Biochemist: The target is a Nocardioides 1-acyl-sn-glycerol-3-phosphate acyltransferase, with this sequence: MTRPLRTEPDMLPDQPLFYSALKYALLAPWLKLALQPKVIGRENVPTSGGVLLAGNHLSYLDWLVVPMSLPRMVRYVAKAEYFEGTGLQGAWHRFFFTNTGNVPIDRSGATAAEGAMITAKRILNEGHIFGIYPEGTRSHDGRLYKGKTGVARIAFDTQVPLVPVAVIGTDTLAPAGKVVGRWTRPTIIFGEPIDLSPWAGREESREAQRELTDLVMERIAALSGQEYVADTYCADAKRALRESREG

The starting design is a 94-residue minibinder: FNLGNDKDVMKLVKEMLKGFLDALEELFEDNDEKQKAVKELRKEAGKLFKSGDKKSQKKIINEVAEAFLESFEDDEELQDMAAIFFLTLLILLS

Computed backbone of the complex, before any changes:
Amino acid sequence: MTRPLRTEPDMLPDQPLFYSALKYALLAPWLKLALQPKVIGRENVPTSGGVLLAGNHLSYLDWLVVPMSLPRMVRYVAKAEYFEGTGLQGAWHRFFFTNTGNVPIDRSGATAAEGAMITAKRILNEGHIFGIYPEGTRSHDGRLYKGKTGVARIAFDTQVPLVPVAVIGTDTLAPAGKVVGRWTRPTIIFGEPIDLSPWAGREESREAQRELTDLVMERIAALSGQEYVADTYCADAKRALRESREG
Amino acid sequence: FNLGNDKDVMKLVKEMLKGFLDALEELFEDNDEKQKAVKELRKEAGKLFKSGDKKSQKKIINEVAEAFLESFEDDEELQDMAAIFFLTLLILLS
């Protein structure tokens, strides 16, 4: 029998205090001490209201260093199955993923992608920061790949500020397959919000959504300095690589 | 609840790691391959009960983490969240 992580809403804080305690009392001091991240352009992120952050993804550390660079909580979505389960172990899954800033994908969509869109819009309309990786997966080789248009659909539907974000060096600090790699000073860059007015009246157009997505990726590439592989989705490149290794 | 000394911290780390592995068993209860991977992870984690110093304990946690990341490379999101969990354990032992 599945029960909500919280059966009595007023007995435990929803998220802000506990999330802040985990972030600032445990992880933030160690991240600031150990990594000494260089943060550029923090002022480009509005201090209130919904904000859509769209960034490259090189390492699991990106989930930590980007939110730690801001005074506001950043929300991401996670697979609903991590928030589901029965008994005490199921409660542990919900506790862990909820308290790391993750929000379960809404189940009312026909697909996981639609559920993620519903959840993202709800977060933004409630006045929170939502983080998205338009590539859809972590870069396997350090290059920046083609973005999926979900970022544009969210931006057009909500009209919140859309801020491109670049992370540099986190793939050296925590490469694939390791928790800790080789030290380098990471850099996090928040770019200027992207002006959506050129697409006014065209928000439902698939071409407009592709145009905005490609611009977001170009802005990320300009900030990060990555080679931009504009014609290939990262997931497709990874799948092709796996298939060649398997035979 | 006295978490101000090394013994209490190590007890907490062991309990957190046990809970994490228990959660993985439940999550993958219908997946024989993943269950086998969790059994191997639990065996490796058991070395923490034999270790006496923080350097050895950190090494064991890193080894468990790397084995996890290898065994679950098909689920990037789970890998990222678990890596954060293992990082938290390492910070607690610092």
């Amino acid at each position: 029998m599945t029960r909500p992580l919280r059966t009595e809403p007023d007995m435990l804080p929803d998220q802000p205090l506990f999330y802040s305690a985990l972030k600032y009392a445990l992880l933030a001091p160690w991240l600031k001490l150990a990594l000494q991240p260089k943060v550029i352009g923090r002022e480009n992120v509005p201090t209130s209201g919904g904000v859509l952050l769209a960034g490259n993804h090189l390492s699991y550390l990106d989930w930590l260093v980007v939110p730690m660079s801001l005074p506001r909580m950043v929300r991401y979505v996670a697979k609903a199955e991590y928030f589901e389960g029965t008994g005490l172990q199921g409660a542990w899954h919900r506790f862990f993923f909820t308290n790391t800033g993750n929000v379960p994908i809404d189940r009312s969509g026909a697909t996981a992608a639609e559920g993620a869109m519903i959840t993202a819009k709800r977060i933004l309309n409630e006045g929170h920061i939502f983080g998205i990786y338009p590539e859809g997966t972590r870069s396997h080789d350090g290059r920046l790949y083609k973005g999926k248009t979900g970022v544009a659909r969210i931006a057009f539907d909500t009209q919140v500020p859309l801020v491109p974000v670049a992370v540099i060096g986190t793939d050296t600090l925590a490469p694939a397959g390791k928790v800790v790699g080789r030290w380098t000073r990471p850099t996090i860059i928040f770019g200027e919000p992207i002006d959506l007015s050129p697409w006014a009246g065209r928000e439902e157009s698939r071409e407009a959504q592709r145009e905005l997505t490609d611009l977001v990726m170009e802005r990320i590439a300009a900030l990060s300095g990555q080679e931009y592989v504009a014609d290939t989705y990262c997931a497709d490149a990874k799948r092709a690589l796996r298939e060649s290794r398997e035979g | 609840f006295n978490l101000g000394n090394d013994k209490d911290v190590m007890k907490l780390v062991k309990e957190m790691l046990k809970g994490f592995l228990d959660a993985l068993e439940e999550l993958f209860e219908d997946n024989d391959e993943k269950q086998k991977a969790v059994k191997e992870l639990r065996k490796e984690a058991g070395k923490l009960f034999k270790s006496g110093d923080k350097k050895s304990q950190k090494k064991i946690i890193n080894e468990v983490a790397e084995a996890f990341l290898e065994s679950f490379e098909d689920d990037e999101e789970l890998q990222d969240m678990a890596a954060i969990f293992f990082l938290t354990l390492l910070i607690l032992l610092s």

Where do they meet?

Structural biologist: All structures and binding outcomes here are computed predictions, not measurements. The binder's fourth helix lies along the target's Y60, W63, W92, F96 and F97, with its acidic end near the target's H57, K79 and R138. The first helix reaches the target's Y82 and H93, and the third meets its G177–V179 loop.

Biochemist: Round one is A65M, in the third helix, where alanine just grazes the target's V179. If the binder carried it, would predicted binding get stronger?

Structural biologist: No, it would weaken sharply, and the starting design remains the incumbent. The variant cannot be placed reliably on the target. Methionine may need more room than there is, but no contacts are available to confirm that.

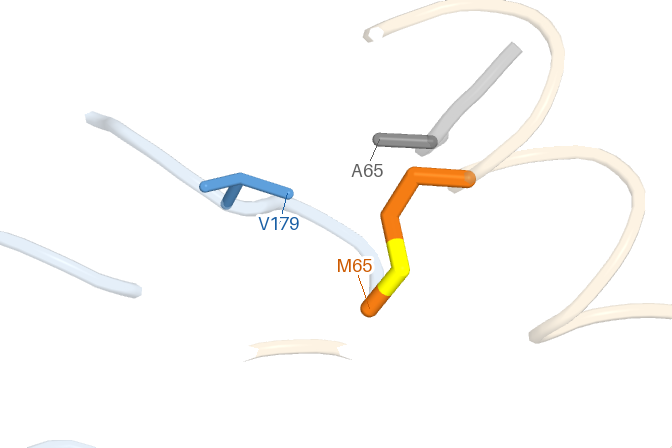
A65M beside the target's V179, with the old side chain gray, the new one orange and the target blue. Dashes in these pictures mark polar contacts in a single prediction; the text follows the consensus of the predictions, so the two can differ.

Biochemist: Next come E26K and L27M, in the first helix. E26 hydrogen-bonds to the target's backbone at T86 and G90, while L27 rests against its Y82 and H93. True or false: variant and incumbent are predicted to bind about equally?

Structural biologist: True, so the incumbent stays. Lysine loses those hydrogen bonds, and methionine keeps only Y82. The lost contacts seem dispensable, though the edits could offset each other.

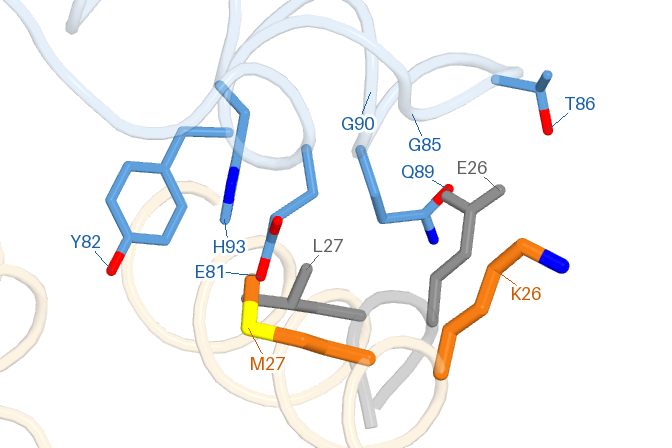
E26K and L27M with target residues including Y82, T86, G90 and H93.

Biochemist: Now A23K with D80S. A23 sits against the target's H93, with a backbone hydrogen bond. D80, in the fourth helix, hydrogen-bonds to the target's H57 and W63, touches Y60 and forms a salt bridge with R138. How would the pair change the modelled interaction?

Structural biologist: It would weaken it, and both are dropped. Lysine leaves H93, and serine only skims Y60, W63 and R138, although binder M16 gains the target's W92. Losing aspartate's polar network is a plausible cause, but A23K may contribute.

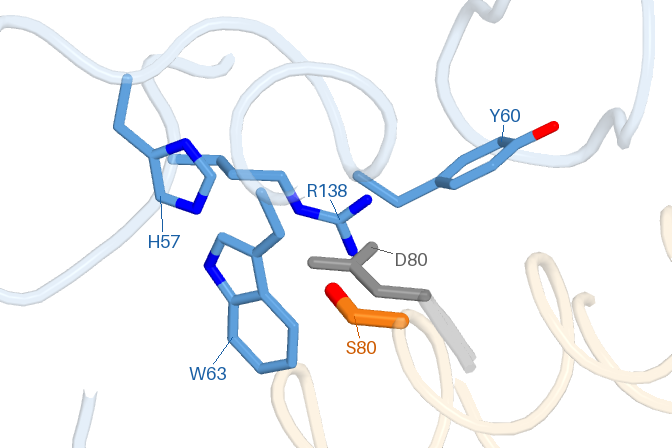
D80S with the target's H57, Y60, W63 and R138.

Biochemist: E77Q and L78Y are fourth-helix neighbours. E77 touches the target's A78 and Y82 and hydrogen-bonds to its K79 backbone; L78 also leans on Y82. Would these strengthen predicted binding?

Structural biologist: Yes, and this becomes the incumbent. Q77 meets the target's W63 and A78 and hydrogen-bonds to N102 and the V77 backbone. Y78 nestles among the target's Y82, H93 and F97, hydrogen-bonding to H93. Binder F20 and M81 also pick up contacts. An amide can both donate and accept hydrogen bonds, and tyrosine suits aromatic surroundings, so either edit could be responsible.

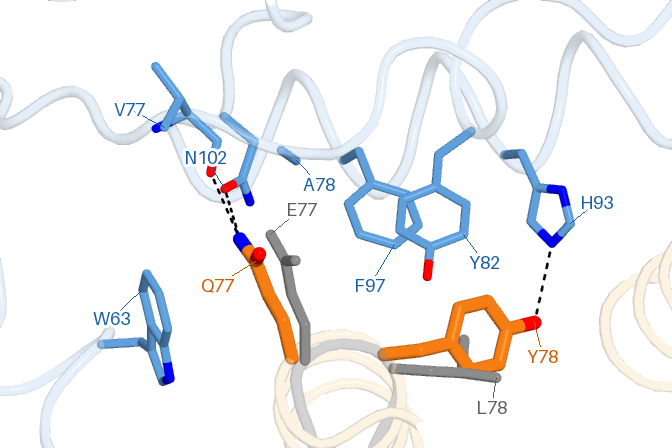
E77Q and L78Y with the target's W63, V77, A78, Y82, H93, F97 and N102.

Biochemist: Then D75Y with D80W. D75, in the loop before the fourth helix, pairs with the target's K79 and hydrogen-bonds to its Y82; D80 holds its polar network. I claim predicted binding is about unchanged. True?

Structural biologist: False; it is far worse, and neither is kept. Y75 meets the target's K79, E81 and Y82, and W80 its Y60, W63 and L64. But the binder shifts, both aspartates' salt bridges disappear, and binder E76 loses the target's T137. Added aromatic surface apparently cannot replace those charges.

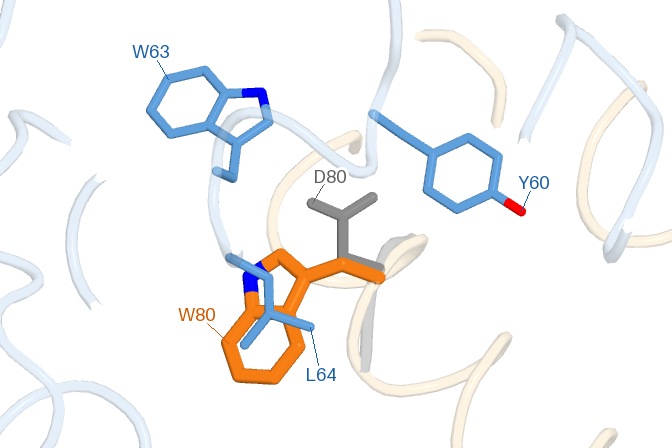
D80W with the target's Y60, W63 and L64, the old binder laid onto the new pose.

Biochemist: Consider E76W and M81N, both in the fourth helix. E76 hydrogen-bonds to the target's T137 and R138 backbone and forms a salt bridge with K238. M81 lies against the target's W63, F96, F97 and T100. What happens to the computed interaction?

Structural biologist: It weakens greatly, so the incumbent stands. W76 touches the target's H57, W63, G136 and T137 without glutamate's polar bonds. N81 hydrogen-bonds to the target's T100 and N102 but abandons W63 and F96. Each edit plausibly mismatches its surroundings.

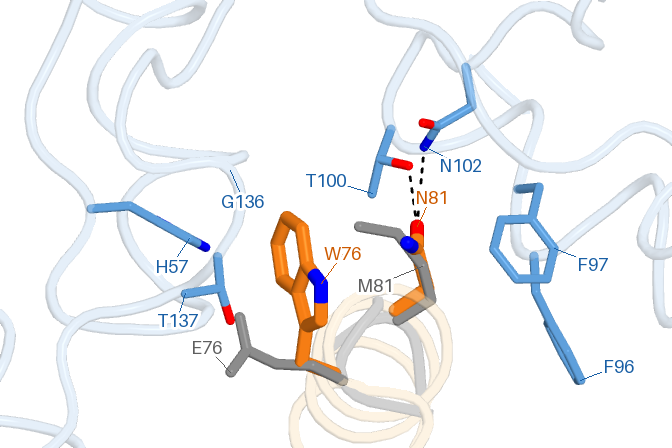
E76W and M81N with target residues including H57, F96, F97, T100, N102 and T137.

Biochemist: G19L changes a first-helix glycine that scarcely reaches the target's W92. With leucine there, is tighter binding expected?

Structural biologist: Yes, and it joins the incumbent. L19 settles against the target's L88, Q89 and W92, and binder E26 gains hydrogen bonds to the target's T86, although M81 loses some packing. Leucine probably covers unused hydrophobic surface, and it also favors a helix more than glycine does.

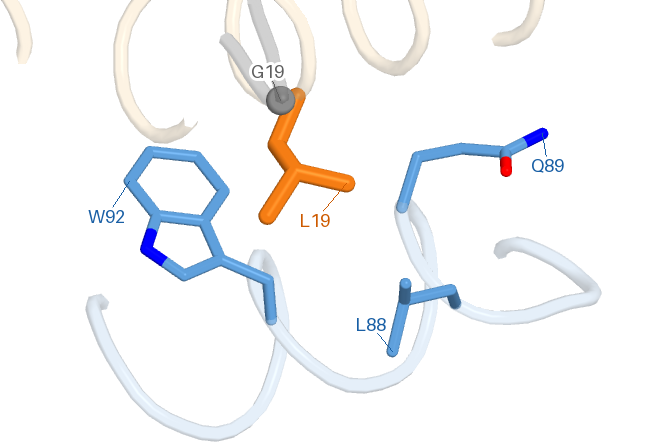
G19L with the target's L88, Q89 and W92.

Biochemist: Next, A23G and F85H. A23 now touches the target's Q89 and H93; F85, in the fourth helix, rests on its W92 and F96. True or false: predicted binding stays about level?

Structural biologist: True, and the incumbent is unchanged. Glycine makes only faint contact, while histidine keeps F96 and hydrogen-bonds to W92. Binder M16 replaces F20 against W92. Another flat ring seems tolerable at 85, at least in this pairing.

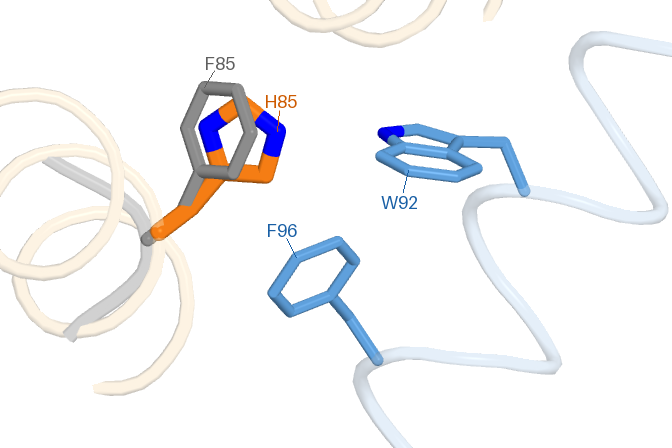
F85H with the target's W92 and F96.

Biochemist: How would Q79R with F85W alter the predicted interaction? Q79, also in the fourth helix, hydrogen-bonds to the target's R138, and F85 has those same aromatic partners.

Structural biologist: It would weaken it, so both are discarded. R79 puts a positive charge beside R138. W85 keeps W92 and F96, but binder I84 loses F96. Repulsion is a likely reason, though tryptophan's bulk could matter too.

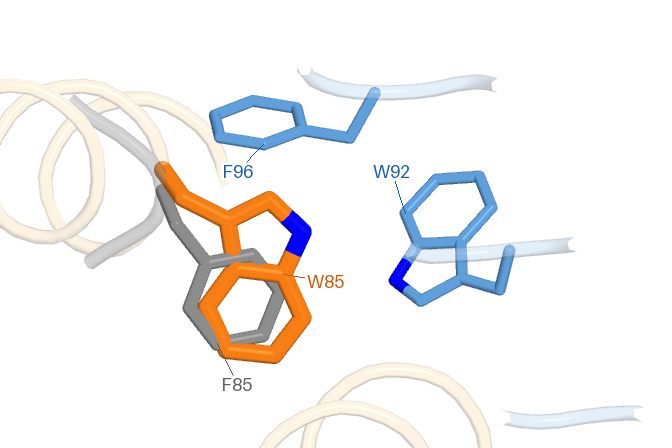
F85W with the target's W92 and F96.

Biochemist: F20, in the first helix, leans on the target's W92. If the binder carried F20W, would modelled binding improve?

Structural biologist: No, it would stay about the same, and phenylalanine remains. The larger ring only brushes W92, suggesting that close packing here is not essential.

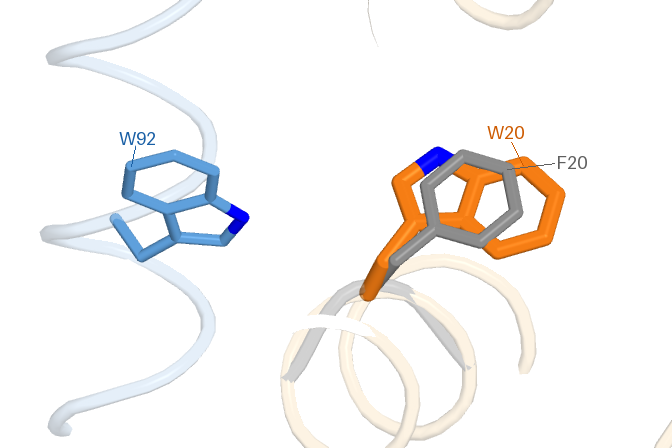
F20W with the target's W92.

Biochemist: Now N62L and T88I. N62, in the third helix, grazes the target's V179; T88, in the fourth, grazes its L27. The claim is about equal predicted binding. Does it hold?

Structural biologist: No, the variant is predicted to bind better and becomes the incumbent. L62 lightly touches the target's V179 and V180, and I88 its L26, L27 and F96. Such faint contacts hardly explain the gain. Nonpolar side chains may suit these greasy edges, but neither edit is isolated.

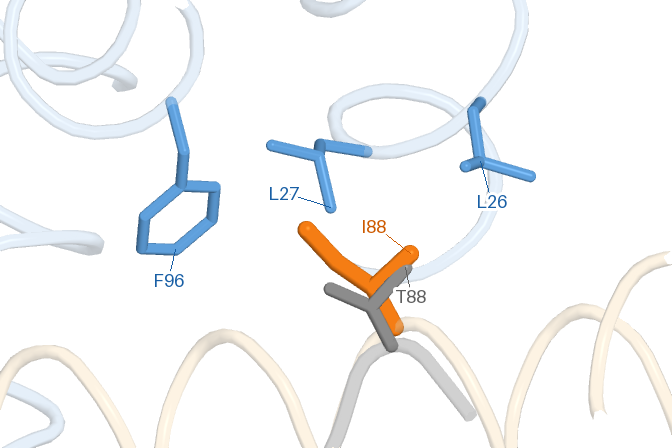
T88I with the target's L26, L27 and F96.

Biochemist: V38, in the second helix, has no persistent contact with the target. What would V38I do to the predicted interaction?

Structural biologist: Probably nothing, and valine stays. Isoleucine likewise forms no lasting contact, as expected for a conservative edit away from the interface.

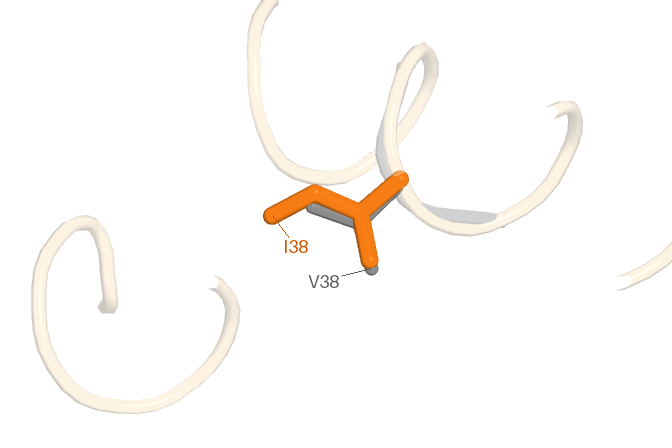
V38I, with no target residue close enough to draw.

Biochemist: L69, in the third helix, lies against the target's G177 and K178. Would L69M strengthen computed binding?

Structural biologist: No, it stays much the same, so leucine is retained. Methionine keeps G177 and loses K178; this loop seems to accept either hydrophobic side chain.

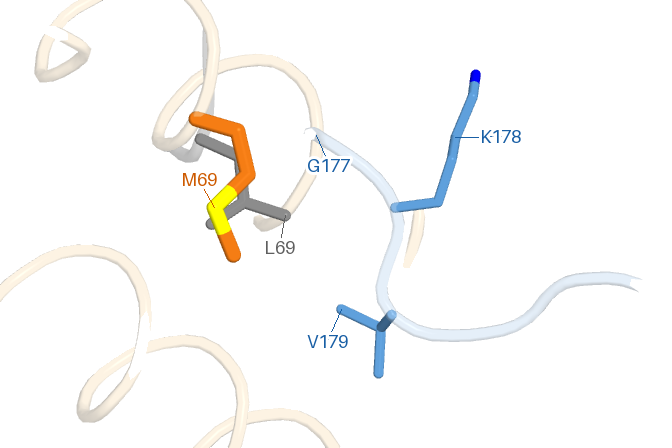
L69M with the target's G177, K178 and V179.

Biochemist: K59A removes a third-helix charge that has no consistent partner on the target. True or false: predicted binding is about equal?

Structural biologist: True, and the incumbent stays. Alanine has no partner either, so the interface presumably has little to lose or gain.

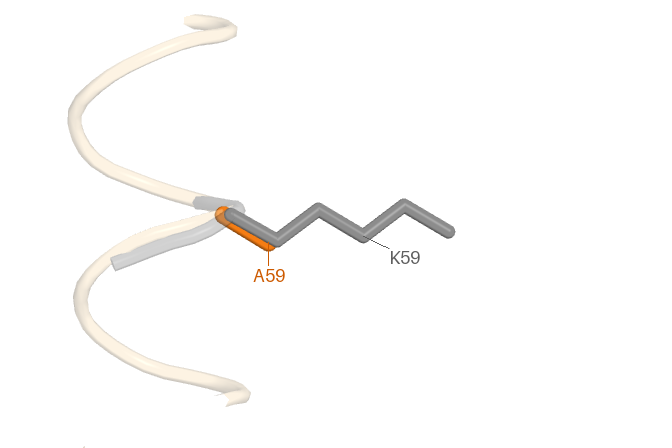
K59A, with no target residue near enough to show.

Biochemist: Which design comes out best overall?

Structural biologist: The one carrying G19L, N62L, E77Q, L78Y and T88I. It is predicted to bind far better than the start, with a confidently modelled interface. Its sequence is: FNLGNDKDVMKLVKEMLKLFLDALEELFEDNDEKQKAVKELRKEAGKLFKSGDKKSQKKIILEVAEAFLESFEDDEQYQDMAAIFFLILLILLS

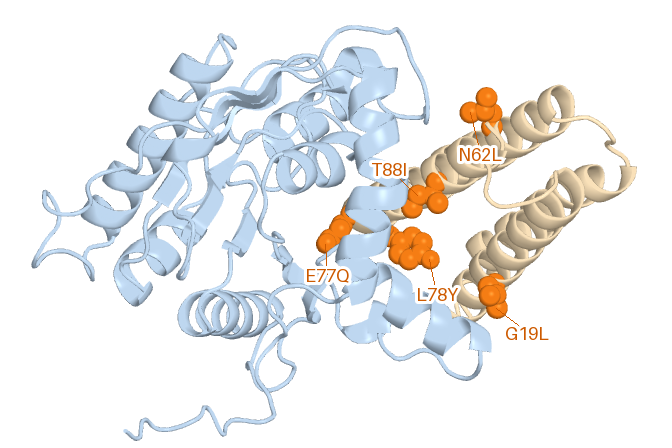
The final complex, target pale blue and binder pale orange, with side chains that differ from the start as orange spheres.

Biochemist: So what does this target want from a binder?

Structural biologist: The predictions favor acidic binder residues at 75, 76 and 80, facing the target's K79, K238 and R138, with glutamine at 77 and 79 for hydrogen bonds. They favor binder Y78, M81 and a ring at 85 against the target's aromatic patch, leucine at 19 beside its W92, and nonpolar residues at 62 and 88. Most of this rests on paired edits, so individual contributions remain uncertain. They argue against stripping those acids, placing positive charge near the target's R138, or putting a long side chain like methionine at binder position 65.